The binder covers a face of its target where helices, strands and loops bring together a cluster of tyrosines, a tryptophan, exposed prolines and many arginines and lysines. The target is an archaeal PadR N-terminal domain-containing protein, and the binder is a 63-residue miniprotein with three helices. All structures and outcomes here are predictions from a model, untested by experiment.

Target sequence: MAEDSDNAGPEIEYERWSLEIRRGALSLAILAIILDGESYGYDIMKKLGGEEYDSLQLEPSTTYPLLRRLEKRGILEGRWSDSSGKRRRLYYVTRDGRRILRRMVKSWQSMNDQLMLLIKEAGLN

Starting binder: EYYFENKEEVKYFLEFVEAEADLLGEEILKKMAQRLLKDYKEKGIFDEELLKEAVKRFNRVMR

In silico complex, binder last:
Amino acid sequence: MAEDSDNAGPEIEYERWSLEIRRGALSLAILAIILDGESYGYDIMKKLGGEEYDSLQLEPSTTYPLLRRLEKRGILEGRWSDSSGKRRRLYYVTRDGRRILRRMVKSWQSMNDQLMLLIKEAGLN
Amino acid sequence: EYYFENKEEVKYFLEFVEAEADLLGEEILKKMAQRLLKDYKEKGIFDEELLKEAVKRFNRVMR
Repeated sequence: MAEDSDNAGPEIEYERWSLEIRRGALSLAILAIILDGESYGYDIMKKLGGEEYDSLQLEPSTTYPLLRRLEKRGILEGRWSDSSGKRRRLYYVTRDGRRILRRMVKSWQSMNDQLMLLIKEAGLN
Repeated sequence: EYYFENKEEVKYFLEFVEAEADLLGEEILKKMAQRLLKDYKEKGIFDEELLKEAVKRFNRVMR
């Protein structure tokens, strides 16, 4: 019989929670990066994968479907760019996308403030 | 590790994979994407094991 590690169950729940948070935050992060000047999916992935954003890292296979979904929903506009017979998908934040991003930011800030208040009132050391 | 709502999302994802692999000179990954897209065009389905391997390789290449 294999012995469980000290924190197998609790660490599994932390990992699940962490993944869900990153998935929820990913659209906001992507939109911010594109609005700041990146337009090419590879460059977006490289920026997101940098150490300064290590809490937001997710697999490319999770991120690229989200880019497509944001495009279908009118939040991003994408187009193929052809250079020397090779193609890149370039993304731009639409007017509706900027409006929605502002709402996402306010919603995120509000939730964070309320969660931190709950934690403070609970007395977590 | 990935979530696709339907086969059209898989198709669009594979178009990204093909284009990125081509730009990066990842010939094996490019051919995997091309084969999957061809199968979809001809048969309306994806070889699940090939798709799983393409996703795995794509994530490694793009990280």

Each round edits the incumbent, the best binder so far, and is compared with it. Edits are carried forward only when the variant becomes the new incumbent.

## Round 1: E1V, A19K, N59H

Together, E1V, A19K and N59H give a predicted loss. In the starting binder, the backbone of N-terminal Glu1 hydrogen-bonds to target Thr62, Ala19 in helix 1 lies against target Trp80 and Arg87, and Asn59 in helix 3 hydrogen-bonds to target Ser61. The variant cannot be placed reliably. A lysine beside the target's arginine could be repelled, but no edit can be singled out.

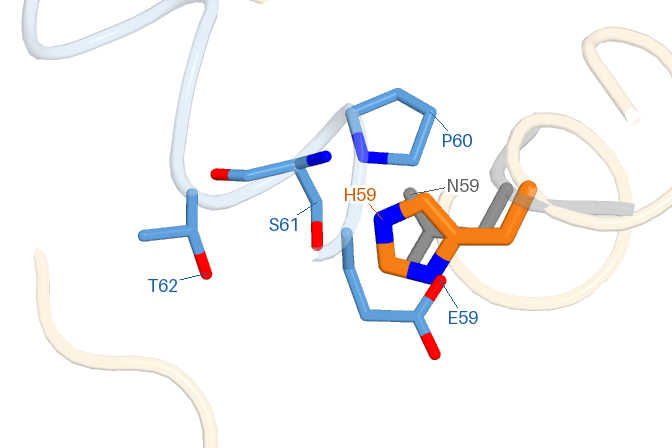
N59H near target Glu59, Pro60, Ser61 and Thr62, with the variant laid onto the earlier pose, the old side chain gray, the new one orange and target residues blue. Throughout, dashed lines are the polar contacts of just the one model drawn; only those that persist from model to model count as bonds in the text.

## Round 2: F58H

F58H, in helix 3, is a predicted loss. The binder's Phe58 rests against target Pro60 and Tyr64, and with histidine the binding position becomes uncertain. A smaller, more polar ring may suit this nonpolar patch less well.

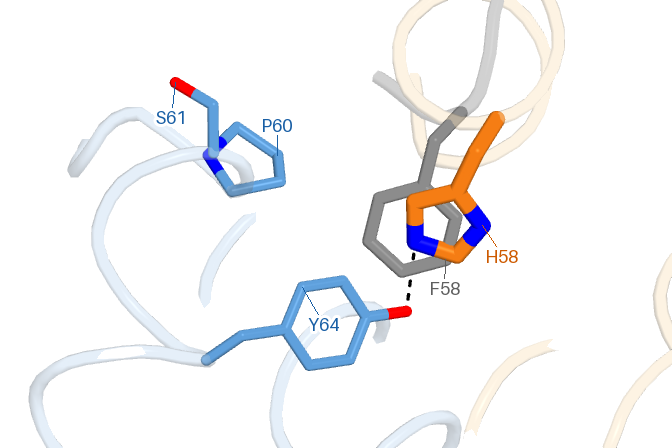
F58H with target Pro60, Ser61 and Tyr64.

## Round 3: F13I, E20D, N59S

Combining F13I, E20D and N59S brings a predicted loss. In helix 1, Phe13 covers target Ser61, Tyr64 and Pro65, while Glu20 hydrogen-bonds to target Tyr40. Binder Asn59 supplies hydrogen bonds to target Ser61. All three replacements are smaller and may fall short of their partners, though the model offers no dependable arrangement to check.

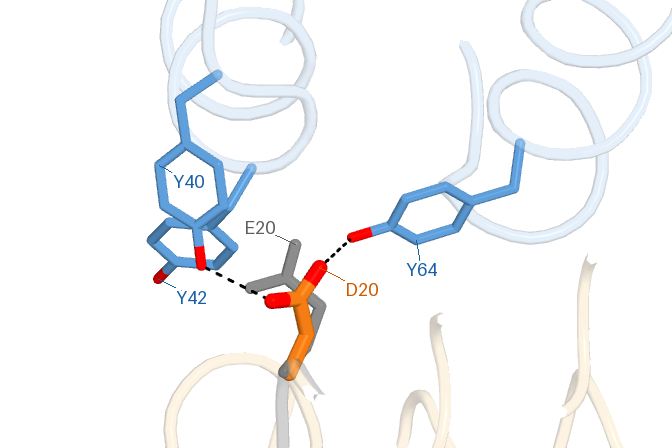
E20D with target Tyr40, Tyr42 and Tyr64.

## Round 4: E20D

On its own, E20D also yields a predicted loss, again without a trustworthy pose. Aspartate keeps the charge but is one methylene shorter, so the binder may need glutamate's reach to meet target Tyr40. Aspartate is also less favorable within a helix.

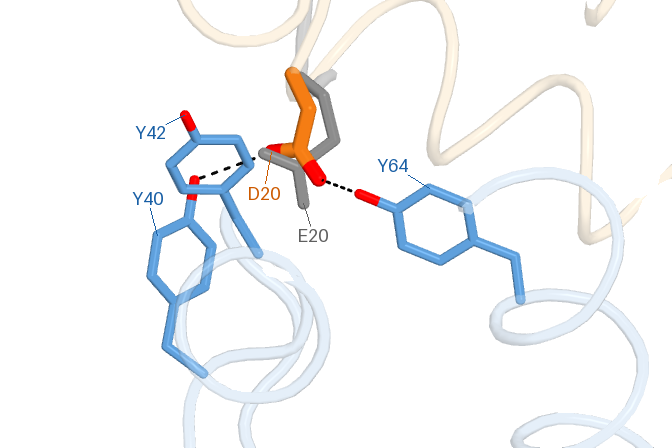
E20D alongside target Tyr40, Tyr42 and Tyr64.

## Round 5: F16D

F16D, in helix 1, produces a large predicted gain and becomes the incumbent. Phe16 sat among target Tyr64, Trp80, Arg89 and Tyr91. Asp16 keeps only Tyr64 from that group and forms a salt bridge with target Arg68.

The binder shifts as well. Its Glu15 now pairs with target Arg68, the backbone of its Tyr3 hydrogen-bonds to target Arg69, and its Glu1 touches target Leu19. Backbone hydrogen bonds to target Thr62 and Lys86 disappear. Although a ring looks natural among aromatics, a small acid apparently lets the helix settle better against this positively charged face.

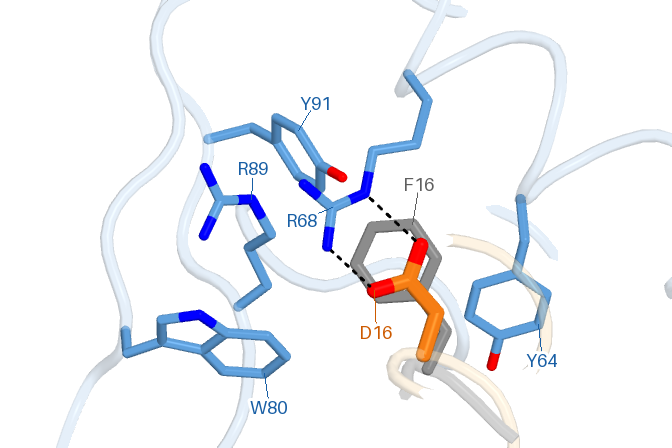
F16D with target Tyr64, Arg68, Trp80, Arg89 and Tyr91.

## Round 6: L23F

With L23F, the prediction is essentially unchanged and the incumbent stays. Leu23, late in helix 1, leans on target Tyr42. Phenylalanine keeps that contact and reaches target Arg88, while binder Glu1 leaves target Leu19. There seems to be room for a ring, but little reward.

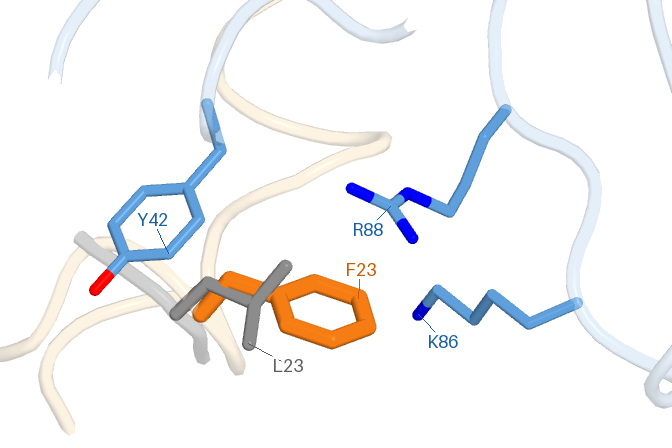
L23F with target Tyr42, Lys86 and Arg88.

## Round 7: E5Q, D16Y, K31H

A large predicted loss follows from E5Q, D16Y and K31H. In the N-terminal loop, Gln5 lies against target Arg69 as Glu5 did. In helix 2, His31 loses the faint contact Lys31 had with target Ser61. Binder Tyr16 returns to target Trp80 and Arg89 and hydrogen-bonds to target Tyr91, but gives up the salt bridge to Arg68.

The pose shifts, separating binder Phe13 from target Pro65. This fits a preference for a small acid at position 16, although the other edits may contribute.

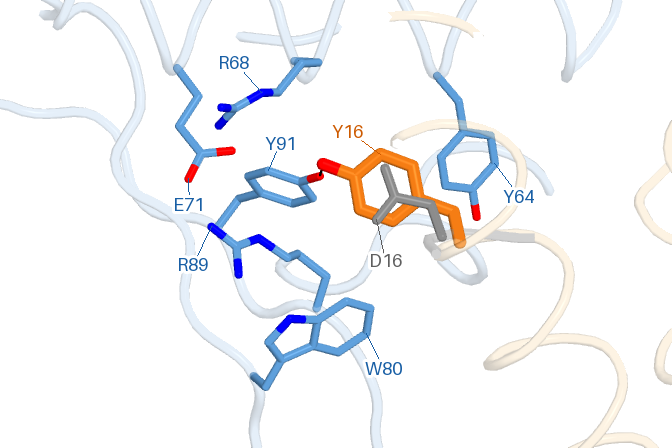
D16Y with target Tyr64, Arg68, Glu71, Trp80, Arg89 and Tyr91.

## Round 8: Y12H

Y12H makes no appreciable difference to the prediction and is not kept. Either ring at this helix 1 position lies against target Arg68, so tyrosine itself seems unnecessary. Binder Glu1 and Glu20 lose contact with target Leu19 and Tyr64, respectively, at no evident cost.

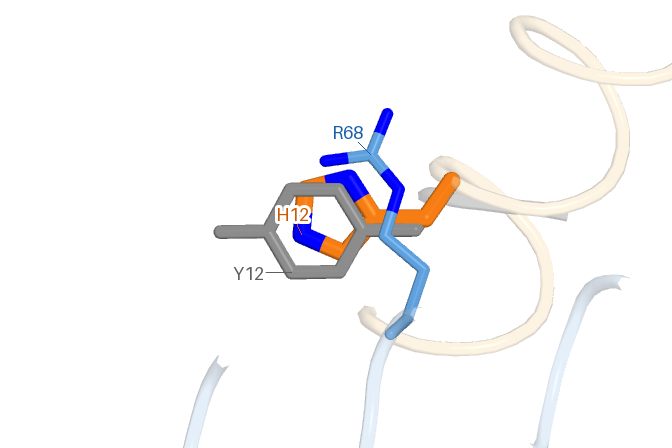
Y12H with target Arg68.

## Round 9: E1S, Y12D, R35E

The trio E1S, Y12D and R35E delivers a predicted gain, and all three enter the incumbent. Binder Ser1 lets go of target Leu19. Asp12 keeps the old tyrosine's contact with target Arg68 and adds a salt bridge. In helix 2, Arg35 only grazed target Ser61, whereas Glu35 hydrogen-bonds to its side chain and backbone, despite lying near the like-charged target Glu59. Binder Lys31 also meets target Pro60.

More negative charge around target Arg68 is a plausible explanation, but the edits share the credit.

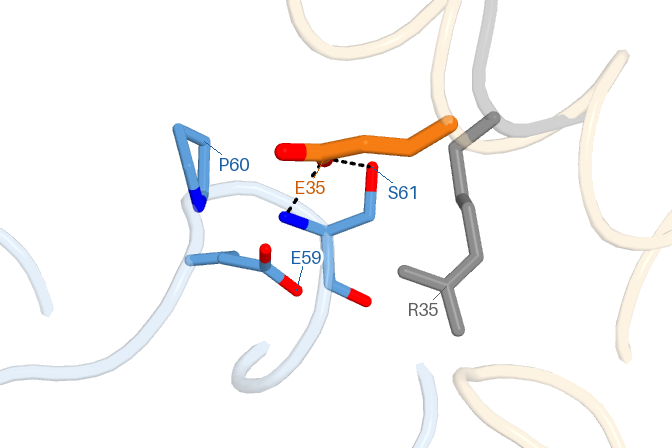
R35E with target Glu59, Pro60 and Ser61.

## Round 10: L23I

The prediction holds level with L23I, which is not adopted. In this incumbent, Leu23 touches target Tyr42 and Arg88, and isoleucine does the same. The position appears to accept hydrophobic side chains of several shapes.

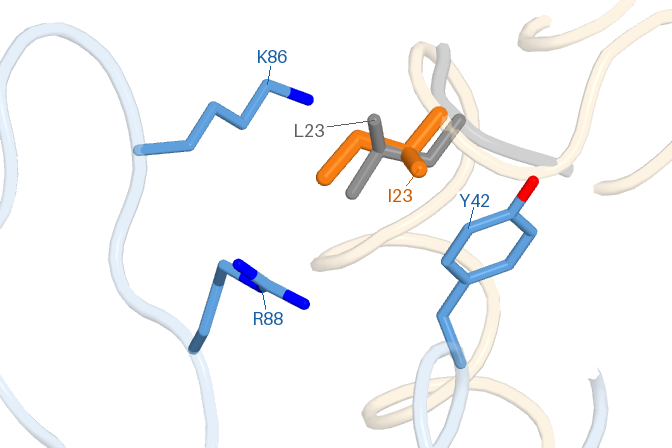
L23I with target Tyr42, Lys86 and Arg88.

## Round 11: E20D, L23I, K38E

E20D, L23I and K38E add up to a large predicted loss. The incumbent's Glu20 hydrogen-bonds to target Tyr64 and the backbone of Tyr42, and forms a salt bridge with target Arg88. Asp20 retains these bonds, and both it and Ile23 pick up target Tyr40. Position 38, in helix 2, has no lasting target contact with either side chain.

Farther off, binder Tyr3 loses target Glu59 and Ser61, and binder Phe13 loses Ser61 too. Since L23I was neutral alone, suspicion falls on the other edits, but the local contacts do not explain so large a drop.

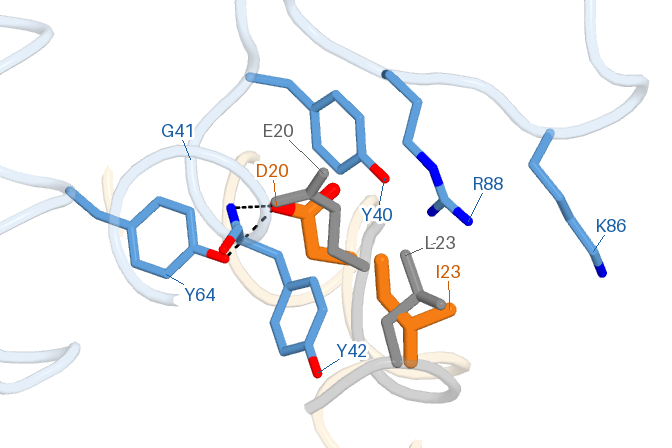
E20D and L23I with target Tyr40, Tyr42, Tyr64, Lys86 and Arg88.

## Round 12: E35A

E35A leaves the prediction about where it was, so Glu35 stays. Alanine gives up the hydrogen bonds to target Ser61 but escapes the nearby charge of target Glu59, and binder Met32 now reaches Ser61. These effects may cancel. Either way, the gain in round 9 does not seem to depend on those hydrogen bonds.

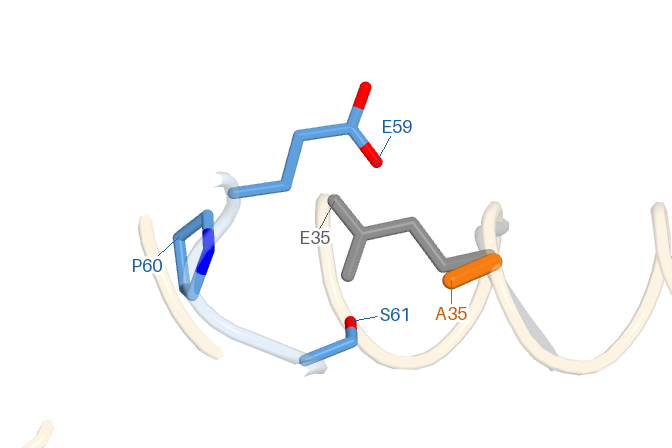
E35A with target Glu59, Pro60 and Ser61.

## Round 13: E9S

For E9S, the result is a large predicted loss. Glu9, early in helix 1, forms a salt bridge with target Arg69. Serine has neither the charge nor the length to replace it, and the model can no longer position the binder with confidence. That bridge probably anchors this end of the helix.

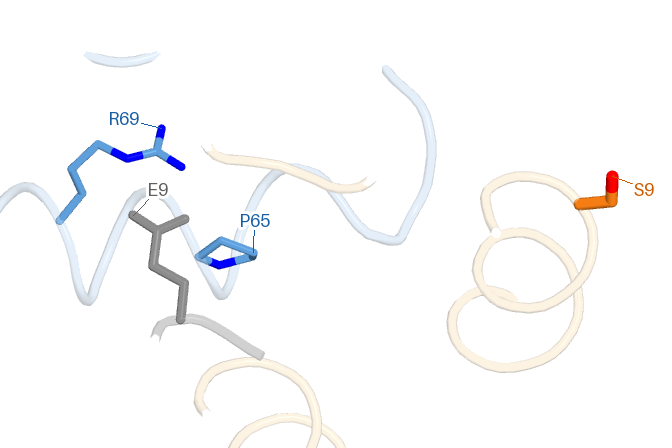
E9S near target Pro65 and Arg69, with the variant laid onto the earlier pose.

## Round 14: E8K

E8K, also in helix 1, causes a large predicted loss. Glu8 only brushes target Lys72, yet the variant has no reliable placement. Reversing the charge may create repulsion from the target's basic surface, or upset the binder's own helix. A faint contact does not guarantee that a position is free to change.

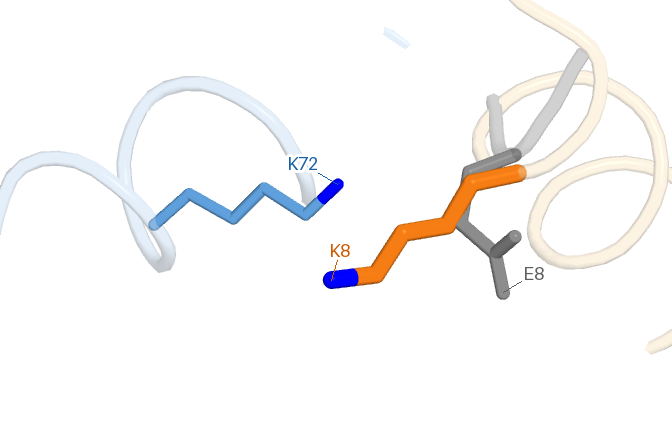
E8K near target Lys72, with the variant laid onto the earlier pose.

## Round 15: E20D, E42K, R57L

The edits E20D, E42K and R57L amount to a predicted loss. Binder Asp20 again preserves glutamate's polar bonds to target Tyr42, Tyr64 and Arg88. Positions 42 in helix 2 and 57 in helix 3 make no persistent target contact before or after.

Binder Tyr3, Leu24 and Lys31 lose touch with target Glu59, Met45 and Pro60, respectively. A shorter acid may keep its bonds at the expense of the fit elsewhere, though the other edits cloud that inference.

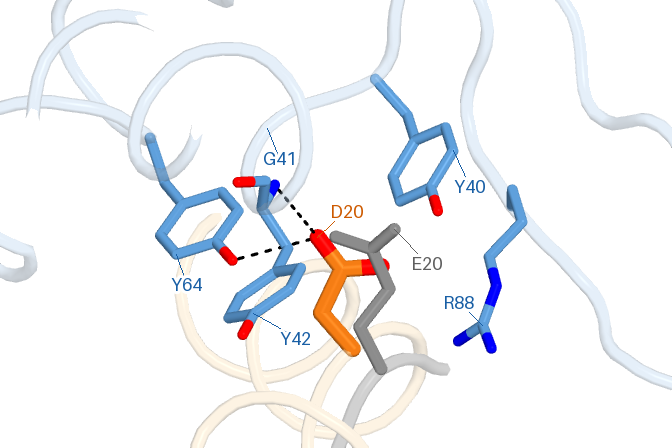
E20D with target Tyr40, Gly41, Tyr42, Tyr64 and Arg88.

## Round 16: E9Q, D16F, E35F

Making E9Q, D16F and E35F together leads to a large predicted loss, with no credible pose. The binder gives up the acids that paired with target Arg69 and Arg68, and a bulky ring replaces the glutamate beside target Ser61. Earlier single edits at positions 9 and 16 make the missing salt bridges the likelier cause.

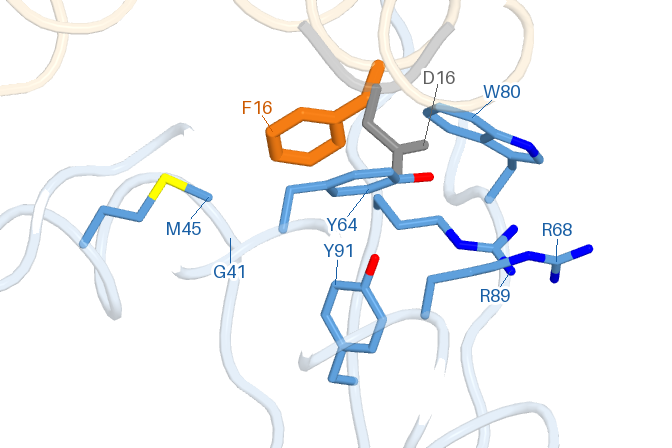
D16F with target Tyr64, Arg68, Trp80, Arg89 and Tyr91.

## Round 17: F4T

F4T incurs a large predicted loss. Phe4, in the N-terminal loop, lies against target Pro65, a common pairing of an aromatic face with a proline ring. Threonine holds no stable contact and the binder adopts a different pose, suggesting that the phenylalanine helps set its orientation.

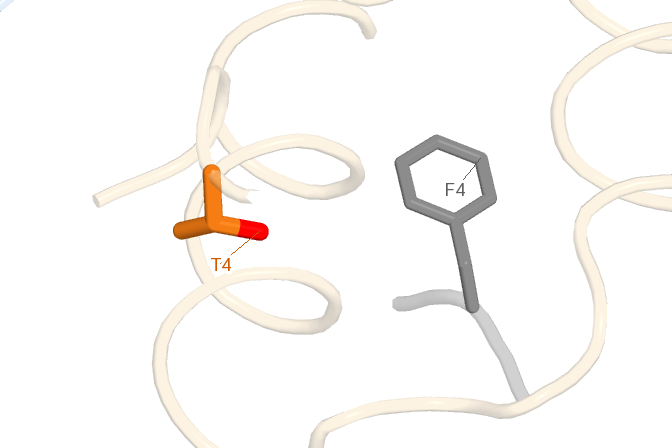
F4T, with the old binder laid onto the new pose and no target residue close enough to draw.

## Round 18: E8F, L23I, K31Y

With E8F, L23I and K31Y comes a large predicted loss. Binder Phe8 loses the light contact with target Lys72, Ile23 keeps target Tyr42 and Arg88, and Tyr31 stays on target Pro60 while adding a hydrogen bond to Glu59. Meanwhile, binder Glu20 and Leu24 lose their packing against target Tyr42, and Leu24 also leaves target Met45. Removing the acid at position 8 may matter, as in round 14, but it is not isolated here.

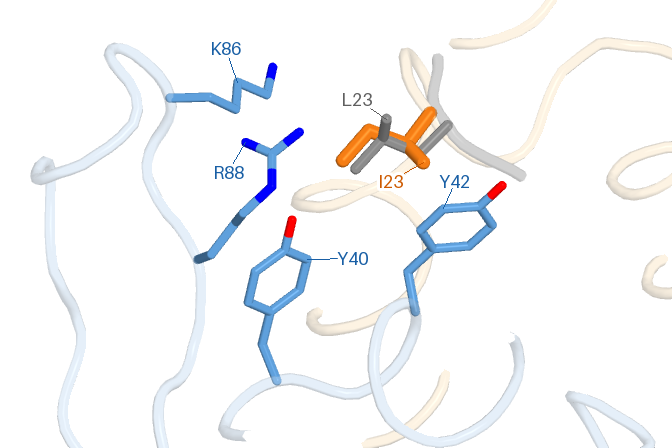
L23I with target Tyr40, Tyr42, Lys86 and Arg88.

## What this target wants

The best design is the incumbent from round 9, carrying E1S, Y12D, F16D and R35E. It represents a large predicted gain over the start, and its interface is modelled with confidence.

Final binder: SYYFENKEEVKDFLEDVEAEADLLGEEILKKMAQELLKDYKEKGIFDEELLKEAVKRFNRVMR

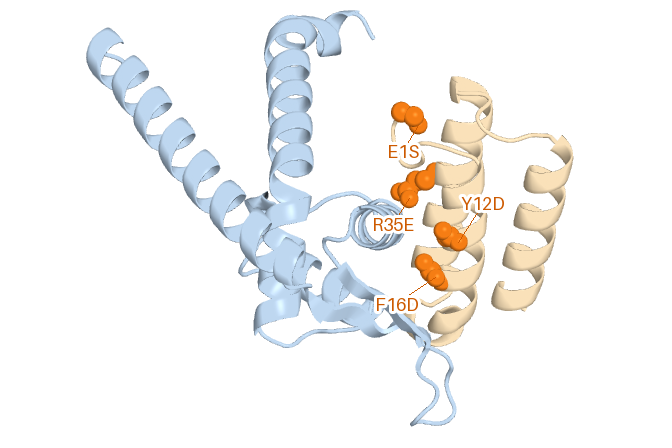
The whole final complex, with the target pale blue, the binder pale orange and side chains that differ from the start shown as orange spheres.

The predictions favor an acidic helix 1 facing the target's basic residues. Binder Glu9 pairs with target Arg69, joined by Glu5 from the loop, while Asp12, Glu15 and Asp16 surround target Arg68. Single edits support Glu9 and Asp16 most directly, along with the peripheral Glu8. At position 20 the longer glutamate is preferred, bonding to target Tyr42, Tyr64 and Arg88.

Nonpolar contacts complete the modelled interface. Binder Phe4 and Phe13 cover target Pro65, and Leu24, Ile28 and Met32 spread across target Tyr42, Met45, Pro60 and Tyr64. Position 23 accepts leucine, isoleucine or phenylalanine, and position 35 does as well with alanine as with glutamate.

The predictions argue against an aromatic ring at binder position 16, removing the acids at 8 or 9, shortening Glu20, or trading Phe4 for a small polar residue.